Biochemist: An arginine stands on a helix of our target, HypA from Frankiaceae, beside a largely hydrophobic strand. What does a nanobody need to bind there?

The target: MHELSVTVGLVDMIAERIPAGVRVSRVRLEIGRLSGVMVEPVRFCFDLVAAGTPLDGACLEVSQPPGWGRCRRCGDEVALPDLLTPCRCGSHEIDLTGGEQVRITAVEVVDGPTNGPTAGPGGGRLAGRGQEVS

The starting nanobody: ELQLVESGGGLVQAGGSLTVSCAASGSTSDIIFMGWSRQAPGKERELVAEILFDVTSLYADTVKGRFTISRDNAKNTLYLQMNSLKPEDTAMYYCAAGVFNLLGGEEYEYWGQGTQVTVSG

Backbone model:
Amino acid sequence: MHELSVTVGLVDMIAERIPAGVRVSRVRLEIGRLSGVMVEPVRFCFDLVAAGTPLDGACLEVSQPPGWGRCRRCGDEVALPDLLTPCRCGSHEIDLTGGEQVRITAVEVVDGPTNGPTAGPGGGRLAGRGQEVS
Amino acid sequence: ELQLVESGGGLVQAGGSLTVSCAASGSTSDIIFMGWSRQAPGKERELVAEILFDVTSLYADTVKGRFTISRDNAKNTLYLQMNSLKPEDTAMYYCAAGVFNLLGGEEYEYWGQGTQVTVSG
């Protein structure tokens, strides 16, 4: 199962992009119904992994988009509760069109005091980022 | 499927300015970050600037204060305004987008073909 790995990747990717003094208040995550990723383990891991990062205490909102596919045999768009469900025509030759994704769809941030200095969100530094592999 | 097409590259004199553009088409609602990377001949690709959902912009030290990244969500277009250009900025500039598939995808999963920026003088 990849719930811990998914959660670490989520937190690391966002935290690496948040400038000093900015905190994350909300993350919206899509966990497709065909992804094999379970929501409640991800929520548990998120609380643990986010601690001590800019995401500490952030609200994790999860949506679970339905599985969909297009049958190659009959051309119908079909709802897929799982990857084993055949089309109504009996075919298993189905091109998936939705429901496998696990991805971040929104991030909300809270800047420091905004009624003091009038500096808006400025460019941060990309130090330690880039195309390097670990 | 997301597709990225860069434009606006060209030849410019040192000290000049240039804006490159990246048109995004396809499933753009899934993008959480977009960015510009560049690769000069014989060098590694380096991330130049990126923007997260129009919330924050990040810049490499070598371009900070000279380059500005922005996004027009209505046109699904990413821009890089490059000012005070130097010969060292000569490179192929690539648009990239993060539709982060947390089940094993690359952080930047979508790349354009690039647009050449050449700074002379």

Structural biologist: Every structure and binding outcome here is computed, not measured. That arginine is Arg17, with both chains numbered sequentially rather than by an antibody scheme. Each step edits the best nanobody so far, the template.

Biochemist: What is the expected effect of Leu58→Gln with Phe100→Arg? In CDR2, Leu58 touches the target's Arg17, Gly124 and Leu126; in CDR3, Phe100 touches its Met13.

Structural biologist: They are expected to enhance binding, and both enter the template. Gln58 hydrogen-bonds to the target's Arg17 backbone and meets Pro19, while Arg100 stays against Met13. The pose shifts, bringing binder Phe53 onto target Ile104 and Val107. Neither edit can be credited alone.

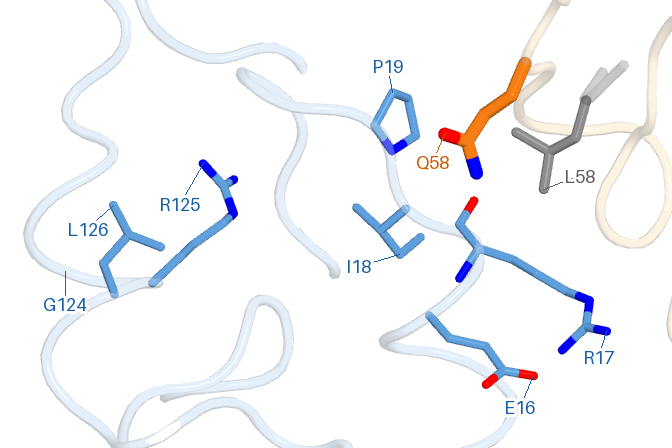
Leu58→Gln near target Arg17 and Pro19, with the old side chain gray, the new one orange and target residues blue. Each close-up shows one of several predicted models, with close polar atoms joined by dashes; the description keeps to bonds found in a majority of the models.

Biochemist: Is Phe53→Asn predicted to bind better or worse? This CDR2 ring lies against target Ile104, Thr105 and Val107.

Structural biologist: Worse, by prediction, and the variant cannot be placed reliably. A small amide probably covers that hydrophobic strand poorly.

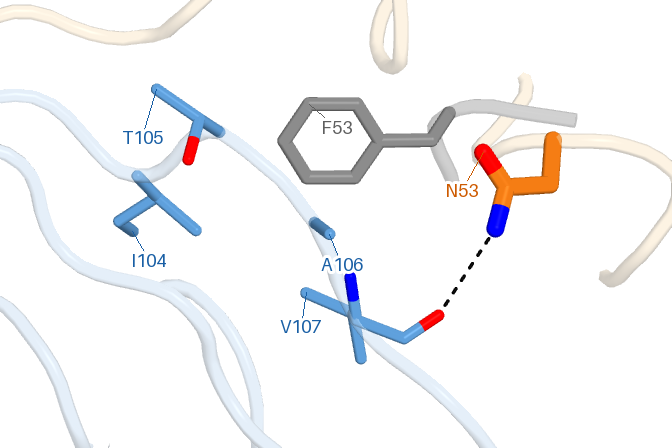
Phe53→Asn beside the target strand from Ile104 to Val107.

Biochemist: Does computed binding rise after Glu50→Tyr? This CDR2 glutamate just grazes target Arg17.

Structural biologist: No, predicted binding falls sharply, with no dependable pose. So faint a contact hardly explains that, though the ring may crowd the interface or the negative charge may matter.

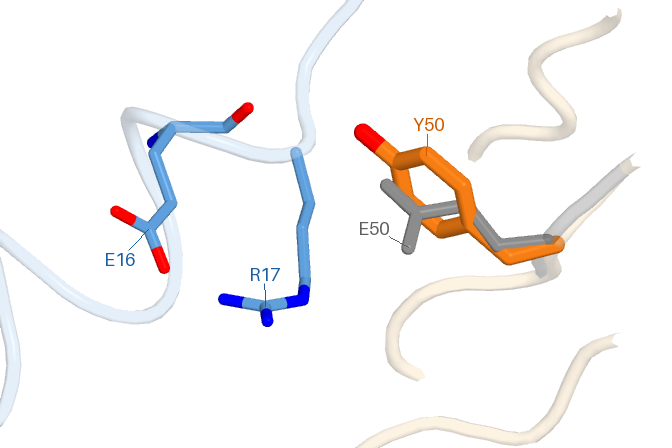
Glu50→Tyr laid onto the template's pose, near target Glu16 and Arg17.

Biochemist: Rank Leu52→Glu plus Arg100→Gln against the template, where CDR2's Leu52 touches target Arg17 and Arg100 touches target Met13.

Structural biologist: The template is predicted to bind far more strongly. The variant's placement is uncertain. Burying a carboxylate where leucine sat could be costly, but the edits are not separated.

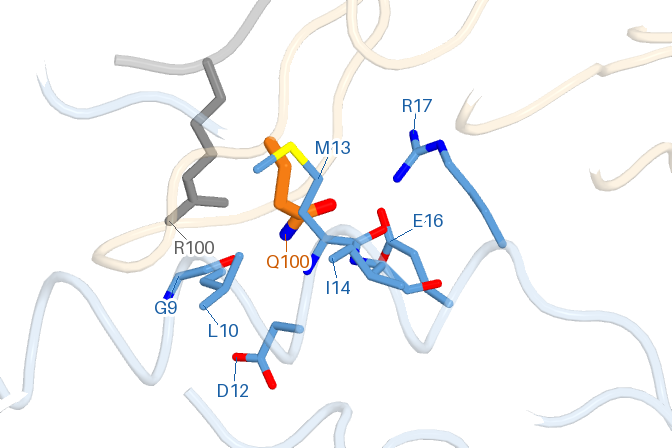
Arg100→Gln laid onto the template's pose, by the target helix around Met13.

Biochemist: Should I order Phe53→Ser with Leu103→Phe? Phe53 covers target Ile104, Thr105 and Val107, and CDR3's Leu103 meets target Val102.

Structural biologist: Predicted binding drops steeply, and no trustworthy pose emerges. Losing the ring at 53 probably hurts again, and the bulkier residue at 103 may add to it.

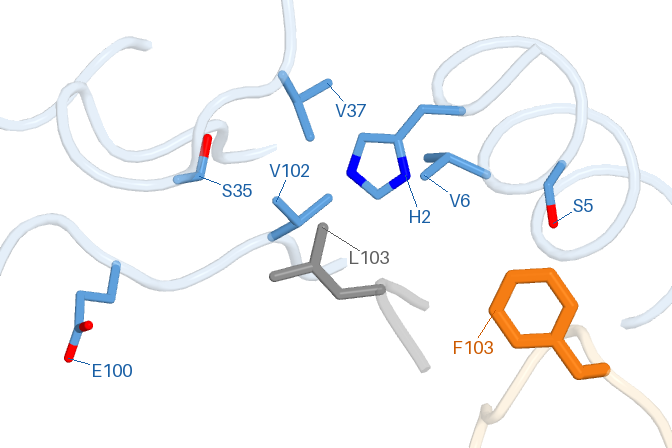
Leu103→Phe laid onto the template's pose, near target Val6, Val37 and Val102.

Biochemist: What should Thr56→Trp with Leu103→Gln do? CDR2's Thr56 rests on target Pro19, and Leu103 on target Val102.

Structural biologist: They are expected to diminish binding greatly. Without a reliable model, I can only suggest that tryptophan is too large, glutamine too polar against valine, or both.

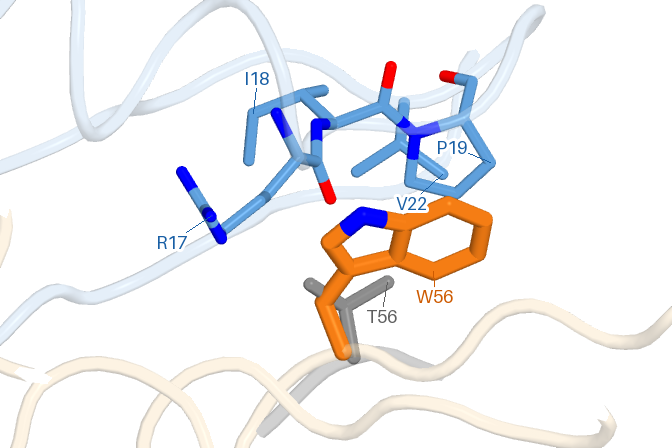
Thr56→Trp laid onto the template's pose, near target Pro19 and Val22.

Biochemist: Is Ser57→Gly better or worse? This CDR2 serine only brushes target Pro19.

Structural biologist: Worse, in the prediction. Glycine skims the target's Pro19 and Gly124, the pose shifts, and binder Gln58 leaves Pro19 and moves its hydrogen bond from target Arg17 to Glu16. Serine may help hold the loop's shape.

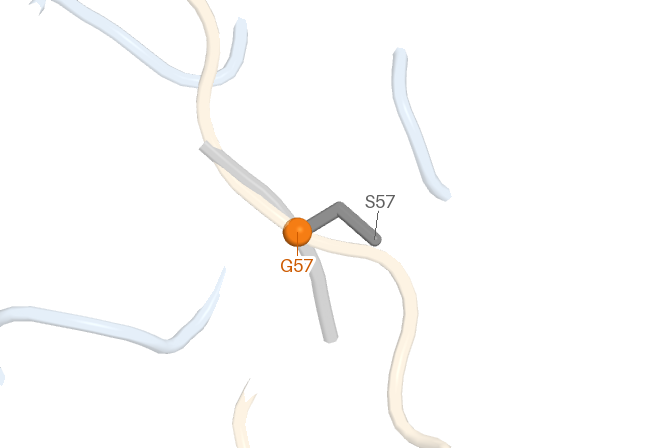
Ser57→Gly, with the old binder laid onto the new pose.

Biochemist: Does predicted binding rise with Gly98→Leu? That CDR3 glycine has no consistent target contact.

Structural biologist: Yes, computed binding rises, and Leu98 joins the template. It lies against target Arg17, and the shifted pose adds contacts from binder Phe33, Thr56 and Leu102 to target Met13, Val109 and Gly9, respectively. Leucine plausibly fills a gap beside the arginine's hydrocarbon stem.

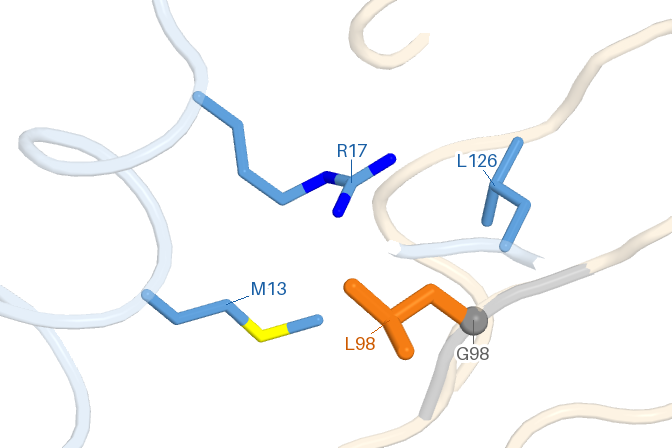
Gly98→Leu near target Met13, Arg17 and Leu126, with the old binder laid onto the new pose.

Biochemist: Which is predicted to bind more strongly, the template or Arg100→Pro with Glu107→Gln? Arg100 contacts target Gly9 and Met13; Glu107, also in CDR3, grazes target Met13 and Arg129.

Structural biologist: The variant is predicted to be stronger and becomes the template. Both new residues contact Met13, while binder Leu102 gains the target's Val6 and Ile104 and loses its Arg103. Uncharged neighbours may suit the methionine, though each edit's share is unknown.

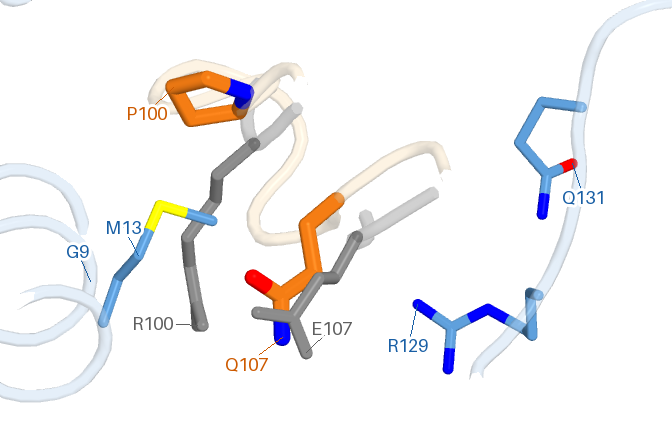
Arg100→Pro and Glu107→Gln near target Gly9, Met13 and Arg129.

Biochemist: Is Ile32→Leu with Gln58→Asn worth ordering? CDR1's Ile32 touches target Met13 and Ile104, and Gln58 holds the target's Arg17 backbone and Pro19.

Structural biologist: Predicted binding is about the same, so the template stays. Leu32 keeps Ile104 and trades Met13 for target Ile14, while Asn58 preserves glutamine's contacts. Both edits conserve the chemistry, which probably explains the tie.

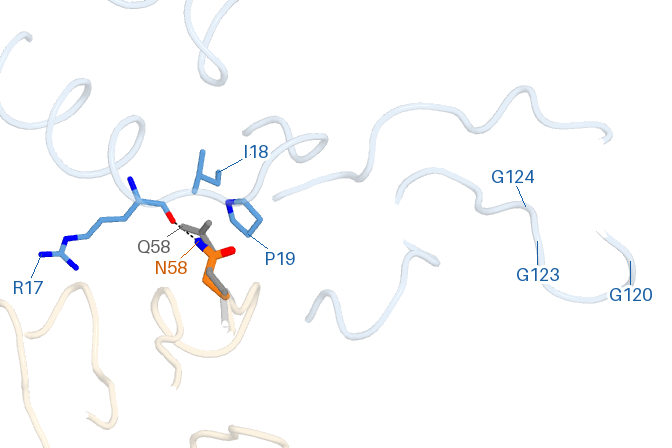
Gln58→Asn near target Arg17, Ile18 and Pro19.

Biochemist: And what is expected of Gln58→Asn alone, at that same Arg17 and Pro19 site?

Structural biologist: No appreciable effect is expected, and Gln58 stays. Both contacts persist, and binder Glu50 gains one with Arg17. Either amide apparently reaches the backbone.

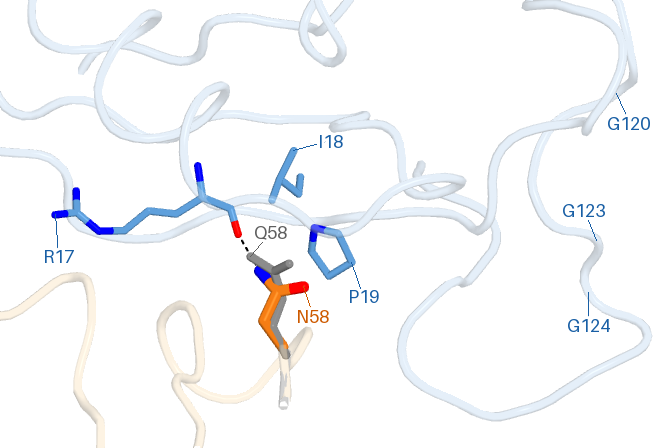
Gln58→Asn alone, with target Arg17, Pro19 and Gly124.

Biochemist: Would Gln58→Asn be better or worse than the template if paired with Pro100→Tyr? Gln58 has those same partners, and Pro100 sits on target Met13.

Structural biologist: Worse, as modelled. Tyr100 touches target Gly9 and Met13, but Asn58 lacks the hydrogen bond, binder Gln107 leaves Met13, and binder Asp30 loses its salt bridge to target Arg103. Since Asn58 alone is neutral, tyrosine is the likely cause, perhaps by displacing its neighbours.

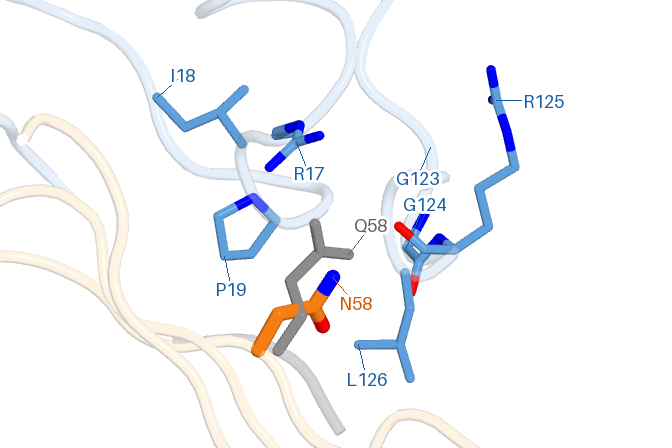
Gln58→Asn in the paired variant, near target Arg17, Pro19 and Leu126.

Biochemist: Is Phe33→Gly expected to raise binding? This CDR1 ring contacts target Ile14 and Arg17.

Structural biologist: No, predicted binding falls a long way, leaving no credible pose. Removing the ring probably opens a cavity against the helix and may loosen the loop.

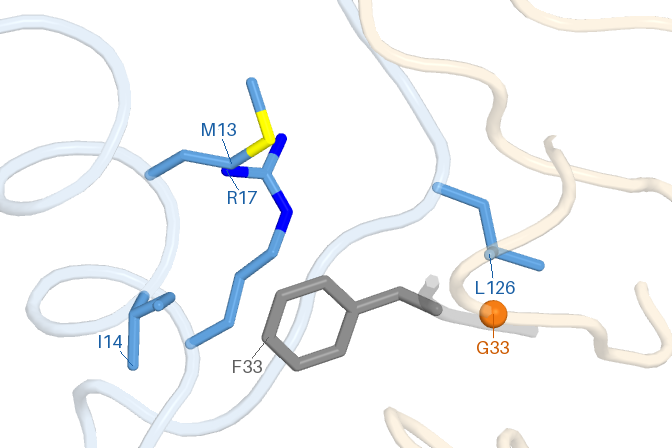
Phe33→Gly near target Met13, Ile14 and Arg17.

Biochemist: Rank Asp30→Ser plus Tyr110→Arg against the template. CDR1's Asp30 forms the salt bridge with target Arg103, and CDR3's Tyr110 touches target Glu132.

Structural biologist: The template is stronger in the prediction. The pose shifts, Ser30 scarcely reaches Arg103, and Arg110 finds no lasting partner, despite Glu132's opposite charge. Either lost contact could be responsible.

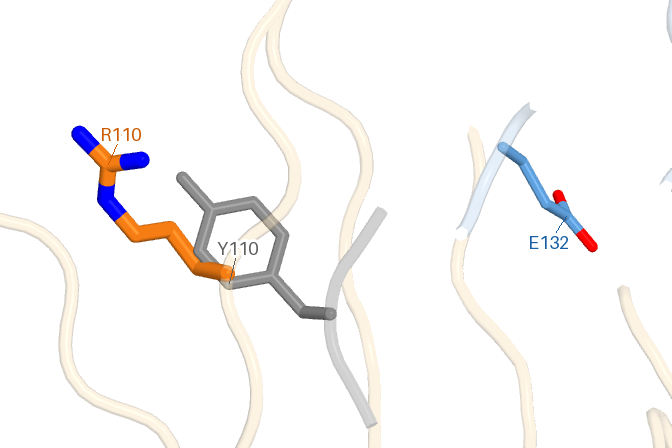
Tyr110→Arg near target Glu132.

Biochemist: Would you order Ser29→Asp? This CDR1 serine lightly touches target Arg103.

Structural biologist: Expected binding is about the same, so the edit is not kept. Aspartate also only brushes Arg103, probably too loosely for its charge to help.

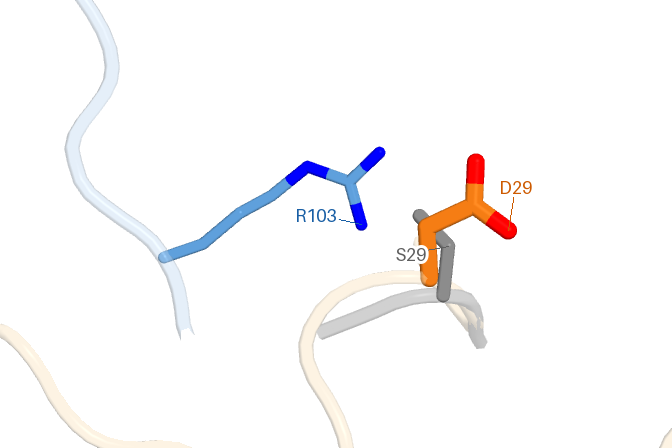
Ser29→Asp near target Arg103.

Biochemist: Which design ranks highest overall?

Structural biologist: The one carrying Leu58→Gln, Gly98→Leu, Phe100→Pro and Glu107→Gln. It is predicted to bind far better than the start, with moderate confidence in the modelled interface.

Its sequence: ELQLVESGGGLVQAGGSLTVSCAASGSTSDIIFMGWSRQAPGKERELVAEILFDVTSQYADTVKGRFTISRDNAKNTLYLQMNSLKPEDTAMYYCAALVPNLLGGEQYEYWGQGTQVTVSG

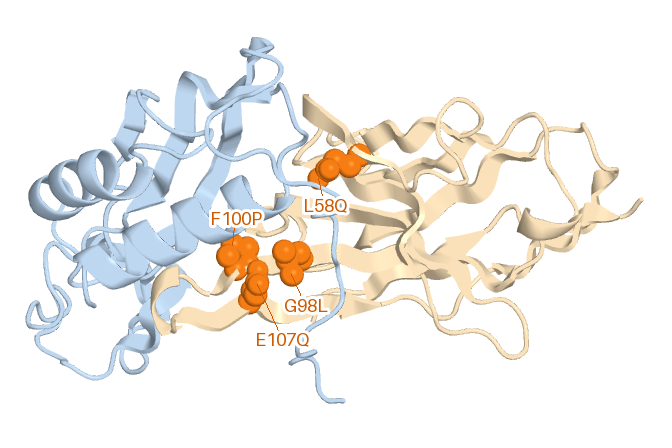
The final complex, with the target pale blue, the binder pale orange and side chains that differ from the start as orange spheres.

Biochemist: So what does this target want from a binder?

Structural biologist: The predictions favor hydrophobic cover over both helix and strand. The binder's Phe33, Leu98 and Pro100 cover the target's Met13, Ile14 and Arg17, with uncharged Gln107 alongside. Its aromatic Phe53 lies along the strand, Leu102 spans helix and strand, and Leu103 meets target Val102. Around that core, they favor an amide at binder position 58 for the Arg17 backbone, and keeping Glu50, Ser57 and probably the Asp30 salt bridge.

They argue against removing the rings at 33 and 53, against tyrosine at 50 or 100, and against glycine at 57. Leu52, Thr56, Leu103 and Tyr110 also look worth keeping, although that evidence comes only from paired edits.